The target is diphthamide biosynthesis protein 3 from Bacillariophyta.

Target sequence: MSIYEEIEIEDMTFDPDELIYTYPCPCGDKFRITLEELWDGEDIAKCPSCTLRIAVIFDEEDLPELPPDEDEEEEEEPAEELQTKMQTLKESNRIKQATIQVAALFVQLELLQTMLFQHLVERWTTNCRGTRQ

Starting antibody Fv, with heavy (H:) and light (L:) chains each numbered sequentially and unprefixed residues belonging to the target: VH: EVQLVESGGGLVQPGGSLRLSCAASGFKSKSGKMHWVRQAPGKGLEWVASIWLTTGDESYADSVKGRFTISADTSKNTAYLQMNSLRAEDTAVYYCARQRFVKIPSGFVGRIDYWGQGTLVTVSS VL: DIQMTQSPSSLSASVGDRVTITCRASQSIGNRLAWYQQKPGKAPKLLIYSASILASGVPSRFSGSRSGTDFTLTISSLQPEDFATYYCQQQFKSPSTFGQGTKVEIK

The predicted pose of the binder on its target:
Amino acid sequence: MSIYEEIEIEDMTFDPDELIYTYPCPCGDKFRITLEELWDGEDIAKCPSCTLRIAVIFDEEDLPELPPDEDEEEEEEPAEELQTKMQTLKESNRIKQATIQVAALFVQLELLQTMLFQHLVERWTTNCRGTRQ
Amino acid sequence: EVQLVESGGGLVQPGGSLRLSCAASGFKSKSGKMHWVRQAPGKGLEWVASIWLTTGDESYADSVKGRFTISADTSKNTAYLQMNSLRAEDTAVYYCARQRFVKIPSGFVGRIDYWGQGTLVTVSS
Amino acid sequence: DIQMTQSPSSLSASVGDRVTITCRASQSIGNRLAWYQQKPGKAPKLLIYSASILASGVPSRFSGSRSGTDFTLTISSLQPEDFATYYCQQQFKSPSTFGQGTKVEIK
């Protein structure tokens, strides 16, 4: 099975409620891979509407945590406390993913500032040359 | 109480078909991975197929590809194994098993800690 | 496919003996190895996951270890209820594969 593209996990969209990473597919649908699949060692995201696949590039140490296992027998912990722990964990995962996306935006902004500066320098040098023969 | 119960096994002729069911009860979570594992009489364990409950992504052993289809209906907490073009070598006890994740110091790891008691499939003339 | 070579195929032991079973992977699988116990007519029971971590409710006489691609299940002092067949399973790569099993019998 051939791989259409290799994608860094930071370029994928993460849904912290469903714990799913997605990326746009040429067919108009999205490639999908869950956090559970990533922790299980899977790195191929599949599109449900076509046969295309992408390879997801990631480090396990950077993956968000999975929520507490609801099927563990935990006596004496109130249900409301468990729900709060799950909500806090999901928000922490959102913050972790958002931080990665913000860092990527800062890199893009730095590249744009550099390109704008180089463009201004080129315009300045062209004006000086144009005023002489 | 958490429980997995297989059903649908029986005697079938070569070339025939059977559909196995794995009914899960007592599980709160609707996510995870379900497995079918078989064991021929007097032989070891052989992984057959698995399905991710959230995405429906399937995997198969080479010995059953094109003949067996795994599926799940999460609304009924039930996984299925459709077995077509059965052969004598498919004779086995078929177990369903559920994989869950547990936290460890290095992250998370899957473990297959819930198993049904199995259902016998005999393929014989 | 990853081959799991388990040895010995069978062994005879007395109550109180230290029993060692090995499983070798045909390639690196990290710590993604599980050990199961199976008694006749019963489903497998998980003993060890992640090569060395004891499953809930499993007696402390069971332990697992790894050296490279070699994995070891040890029963420090065999009990009457430990006479069974033991399997390793790699969970690193699909298709998942089991060792052929080790039968532990009464001497």

All structures here are computed, and each effect comes from comparing predicted interfaces, not from measurement.

## Mutant 1

With H:Q99T and H:G107W, the binder is expected to bind about as tightly as the starting design. In CDR-H3, H:Thr99 gives up the glutamine's hydrogen bond to Asp40, while H:Trp107 rests against Trp39 and Glu60 in a shifted pose. Loss and gain may cancel, and neither substitution is kept.

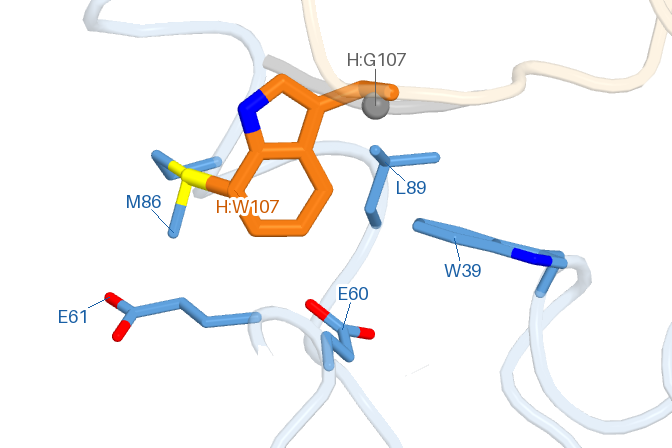
H:G107W near target Trp39 and Glu60, with the old binder overlaid on the new pose, the old residue gray, the new orange and the target's blue. The close-ups each come from a single predicted structure, whose polar contacts are dashed; a bond that most other predictions lack is treated as absent in the text.

## Mutant 2

If the binder carries H:F27R and H:F108Y, it is predicted to bind about as strongly. In CDR-H1, H:Arg27 trades contact with Asp71 for a salt bridge to Glu74. H:Tyr108 retains the phenylalanine's packing on Trp39, Glu65 and Leu66 and adds a hydrogen bond to the Leu66 backbone. The pose moves, however, and H:Lys28 leaves Glu70. The starting design stands.

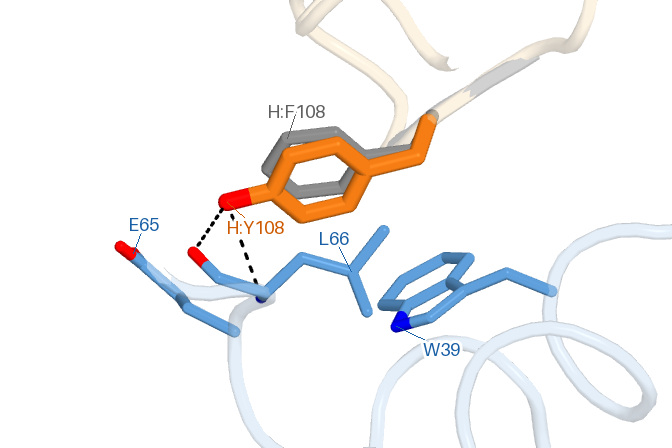
H:F108Y with target Trp39, Glu65 and Leu66, the old binder overlaid on the new pose.

## Mutant 3

The pair H:S31A and H:K33G gives a far looser predicted binder, with no reliable placement on the target. H:Ser31 hydrogen-bonds to Glu36 and H:Lys33 forms a salt bridge with Asp40, and neither replacement side chain can do the same. CDR-H1 probably needs polar partners for this acidic helix, though the two losses cannot be separated.

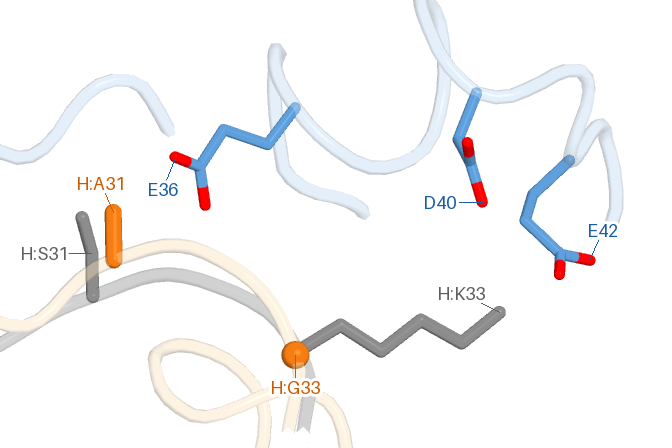
H:S31A and H:K33G overlaid on the earlier pose, with target Glu36, Asp40 and Glu42.

## Mutant 4

Modelled engagement of the target falls sharply with H:R100Y and L:R32Y, and the pose becomes uncertain. H:Arg100 normally pairs with Asp69 and Glu72. L:Arg32, in CDR-L1, pairs with Glu60 and hydrogen-bonds to the backbone of Trp39 and Asp40. Tyrosine cannot supply those salt bridges, so one or both charges likely matter.

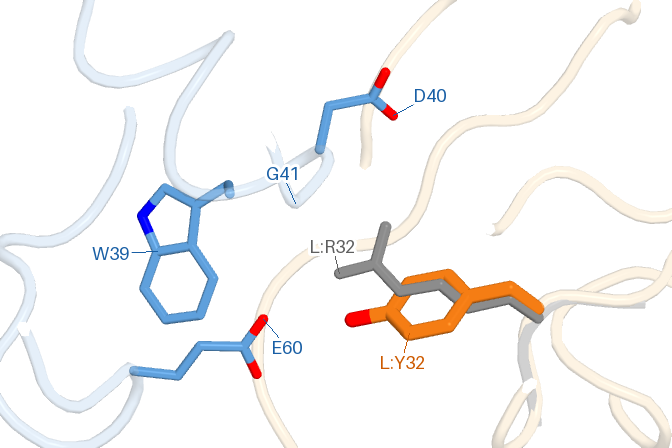
L:R32Y overlaid on the earlier pose, with target Trp39, Asp40 and Glu60.

## Mutant 5

When H:S106Y and H:G107D are introduced, predicted binding weakens. Both original residues only graze Trp39. In the altered pose H:Tyr106 finds no lasting partner, and H:Asp107 sits close to Glu60. Repulsion between these carboxylates is a plausible cause, and the pair is dropped.

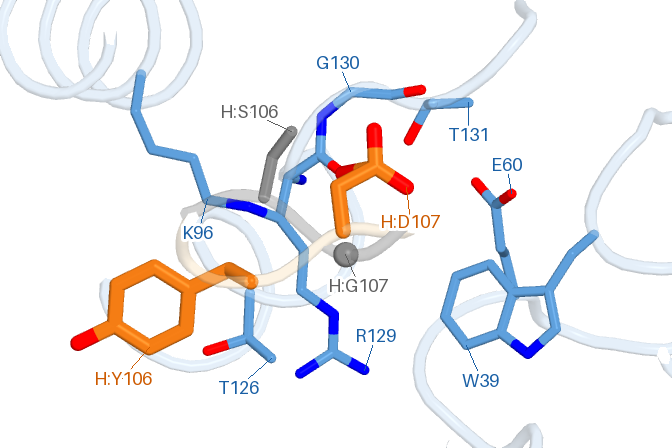
H:S106Y and H:G107D with target residues including Trp39 and Glu60, the old binder overlaid on the new pose.

## Mutant 6

With H:S31R, the binder is expected to bind more tightly. The serine's hydrogen bond to Glu36 becomes a salt bridge, and the longer side chain also lies against Leu19 and hydrogen-bonds to the Pro67 backbone. As the pose adjusts, H:Trp52 gains a hydrogen bond to Glu42. Reach and positive charge both appear to suit this site, and the mutant becomes the best design so far.

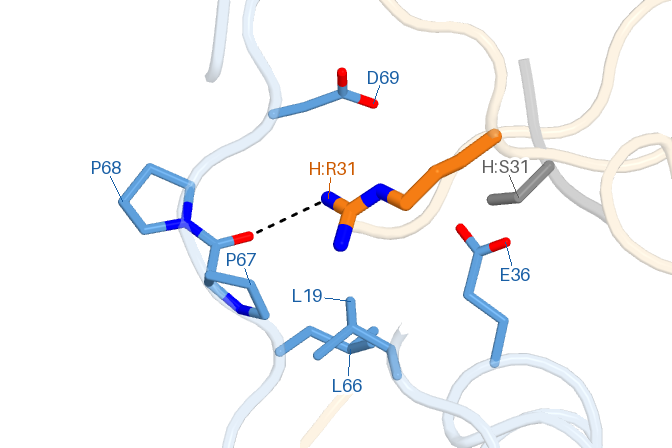
H:S31R among target Leu19, Glu36 and Pro67.

## Mutant 7

If H:G107W and H:F108Y are added, the binder is predicted to bind less strongly than the best design so far. H:Trp107 meets Trp39, H:Tyr108 again bonds to the Leu66 backbone, and H:Arg111 reaches Glu75 in a displaced pose. These gains do not explain the decline, and neither substitution is retained.

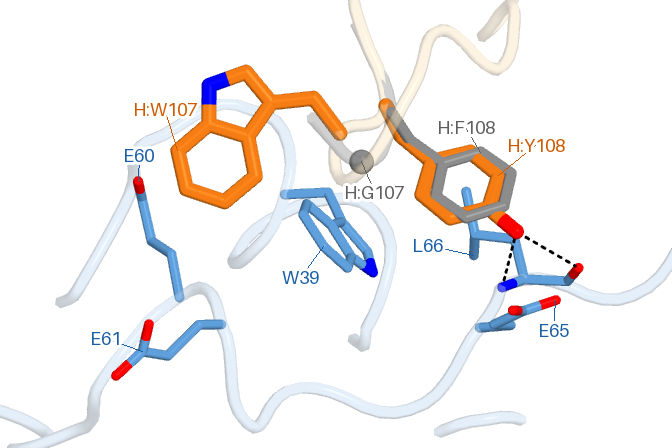
H:G107W and H:F108Y beside target Trp39, Glu65 and Leu66.

## Mutant 8

Combining H:V102I with L:R32P yields a much looser predicted binder that cannot be placed with confidence. H:Val102 has no consistent target contact, whereas proline removes the side chain that holds Glu60 and the backbone of Trp39 and Asp40. The light-chain substitution is the likelier cause, although it is not tested alone.

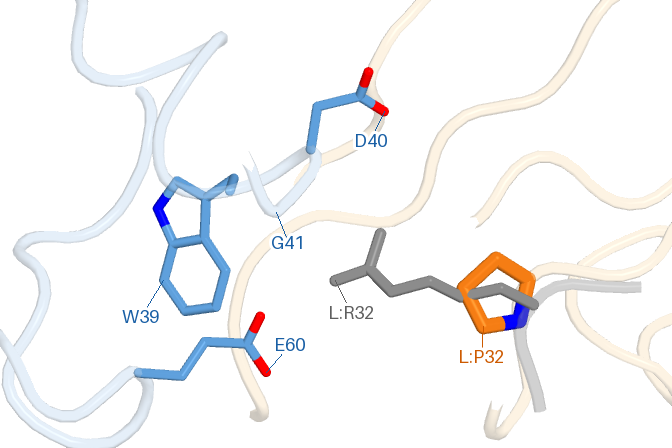
L:R32P overlaid on the earlier pose, with target Trp39, Asp40 and Glu60.

## Mutant 9

Predicted engagement is essentially unchanged by H:S106D, which is not kept. Like serine, aspartate merely brushes Trp39. This CDR-H3 position seems peripheral enough to tolerate a negative charge.

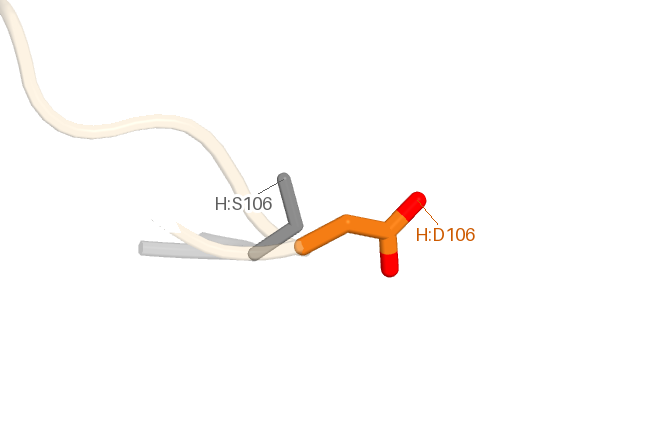
H:S106D, with no target residue near enough to be drawn.

## Mutant 10

When H:R31D and L:R32T enter the best design so far, predicted binding is greatly weakened and no dependable pose emerges. The arginines that paired with Glu36 and Glu60 are both gone, along with their backbone hydrogen bonds. H:Asp31 would also bring a negative charge toward Glu36, which may compound the loss.

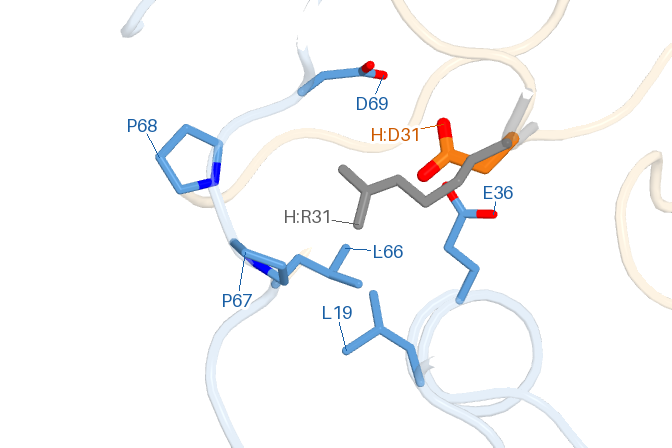
H:R31D overlaid on the earlier pose, with target Leu19, Glu36 and Pro67.

## Mutant 11

With H:W52R, the binder is expected to bind about as tightly. In CDR-H2, tryptophan covers Glu36, Glu37, Asp40 and Glu42; arginine keeps much of that packing and forms salt bridges with Glu36, Asp40 and Glu42. Meanwhile the pose shifts, and H:Arg31 exchanges Leu19 and its Glu36 salt bridge for contact with Leu66 and Asp69. The new charge may largely redistribute interactions, and H:Trp52 stays.

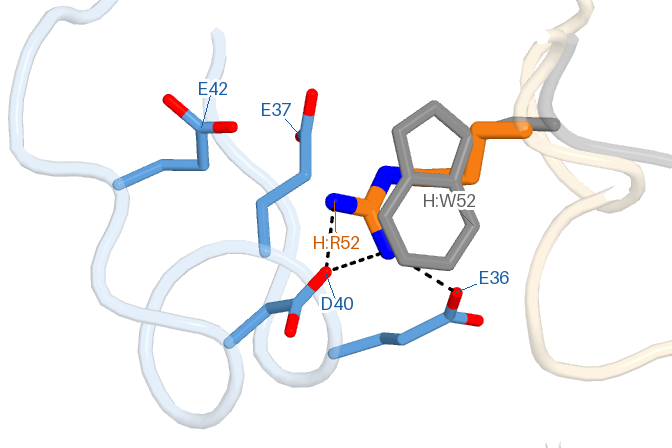
H:W52R with target Glu36, Glu37, Asp40 and Glu42, the old binder overlaid on the new pose.

## Mutant 12

If the binder carries H:F108K, it is predicted to bind less strongly. Lysine still touches Leu66 and reaches Glu72 for a salt bridge, but abandons Trp39 and Glu65. In the changed pose, H:Arg31 loses Leu19 and its Glu36 salt bridge, and H:Thr55 loses its backbone hydrogen bond to target Arg32. A ring against Trp39 appears more useful here than another charge.

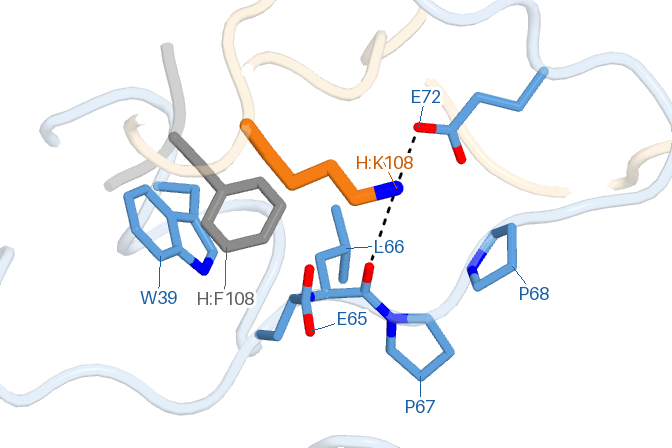
H:F108K with target Trp39, Glu65, Leu66 and Glu72.

## Mutant 13

The pair H:F101L and H:F108H gives a tighter predicted binder and becomes the best design so far. H:Leu101 releases Trp39 but still packs against Glu36, Asp40 and Leu66. H:His108 keeps a ring on Trp39 and Leu66 while hydrogen-bonding to Glu65 and the Leu66 backbone. H:Ser29 and H:Arg31 gain contact with Asp69, though H:Arg31 gives up Leu19 and its Glu36 salt bridge, and H:Phe27 leaves Asp71. Smaller side chains may fit this partly polar patch better, but the credit belongs to the pair.

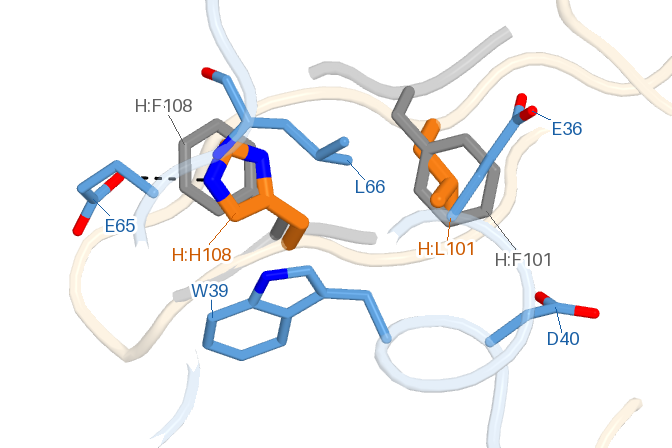
H:F101L and H:F108H with target Glu36, Trp39, Asp40, Glu65 and Leu66.

## Mutant 14

Modelled engagement strengthens with H:D57S and H:L101I, and both are carried forward. H:Asp57 in CDR-H2 sat near the like-charged Glu37; serine removes that charge and hydrogen-bonds to Lys46. The H:Glu58 backbone also bonds to Lys46, and H:Arg100 gains a salt bridge with Glu72. H:Ile101 keeps the leucine's partners, so relief of repulsion is an attractive explanation, though it is not isolated.

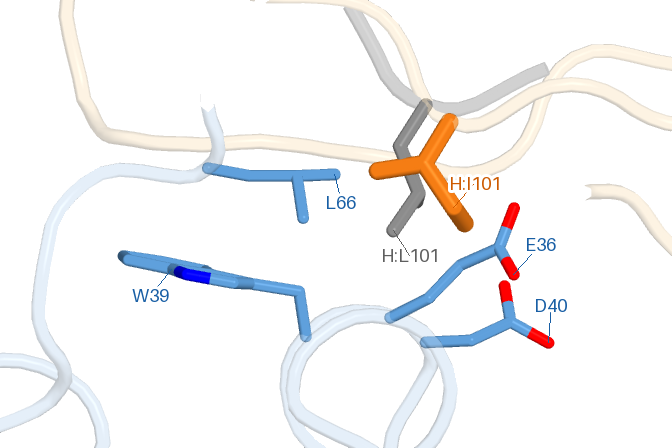
H:L101I against target Glu36, Asp40 and Leu66.

## Mutant 15

When H:T55Y and H:G110D are introduced, predicted binding is much weaker. H:Tyr55 lies on Ile20 and Thr34 but forfeits the threonine's hydrogen bonds with target Arg32 and Glu37. H:Asp110 presses a carboxylate against Asp40, which glycine scarcely touched. The binder shifts and H:Lys33 loses its salt bridge to Glu42. Lost hydrogen bonds and repulsion could both contribute, and the pair is discarded.

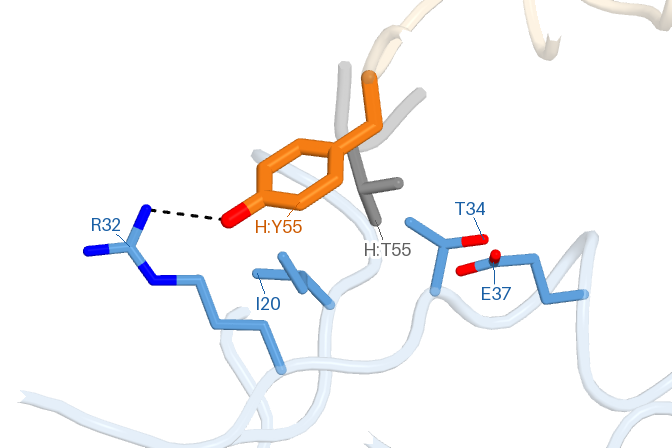
H:T55Y with target Ile20, Arg32, Thr34 and Glu37.

## Mutant 16

With H:K28I, the binder is expected to bind about as tightly. Contact with Glu70 disappears, but the backbone hydrogen bond to Asp71 survives. H:Arg31 recovers its Glu36 salt bridge, while H:Ser29 and H:Arg100 lose their interactions with Asp69. The main chain may matter most at this position, and lysine is retained.

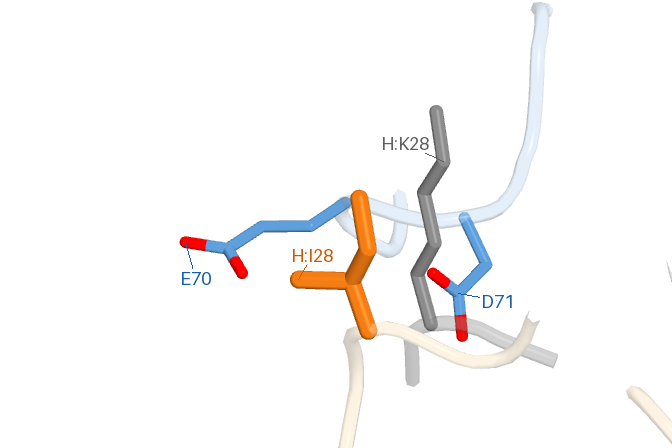
H:K28I beside target Glu70 and Asp71.

## What the target favors

The best design overall is mutant 14, carrying H:S31R, H:D57S, H:F101I and H:F108H. It has a confidently modelled interface and is predicted to bind far better than the starting design.

Final sequence: VH: EVQLVESGGGLVQPGGSLRLSCAASGFKSKRGKMHWVRQAPGKGLEWVASIWLTTGSESYADSVKGRFTISADTSKNTAYLQMNSLRAEDTAVYYCARQRIVKIPSGHVGRIDYWGQGTLVTVSS VL: DIQMTQSPSSLSASVGDRVTITCRASQSIGNRLAWYQQKPGKAPKLLIYSASILASGVPSRFSGSRSGTDFTLTISSLQPEDFATYYCQQQFKSPSTFGQGTKVEIK

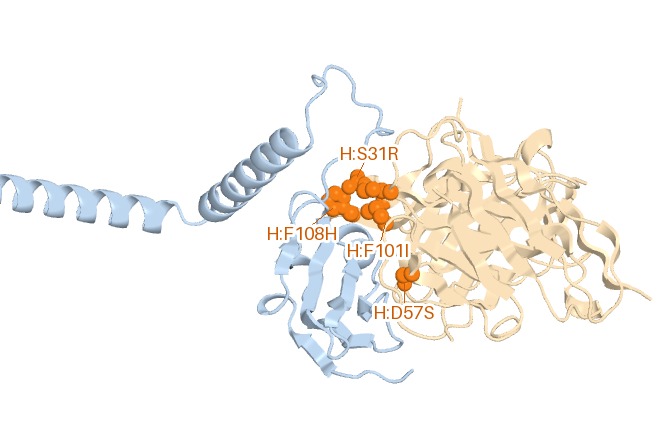
The whole final complex, with the target pale blue, the binder pale orange and side chains that differ from the start as orange spheres.

The predictions favor well-placed positive charges on this acidic surface: H:Lys33 at Asp40 and Glu42, H:Arg100 at Asp69 and Glu72, H:Lys103 at Glu65, and L:Arg32 at Glu60. Every mutant lacking L:Arg32 fares far worse, although each has a second substitution. H:Arg31 is the only single substitution that helps, and it ends up packing on Glu36, Leu66 and Asp69 and bonding to the Pro67 backbone.

Around Trp39 and Leu66, the models favor an aliphatic side chain at H:101 together with a small hydrogen-bonding ring at H:108. In CDR-H2, they accept tryptophan or arginine at H:52 and prefer designs with small, neutral polar residues at H:55 and H:57, facing target Arg32, Glu37 and Lys46.

They argue against carboxylates near Glu36, Glu37, Asp40 or Glu60, and show no benefit from replacing the glycines at H:107 and H:110. Extra positive charge is not enough by itself: it brings no predicted gain at H:52, and at H:108, where it replaces the ring, predicted binding weakens.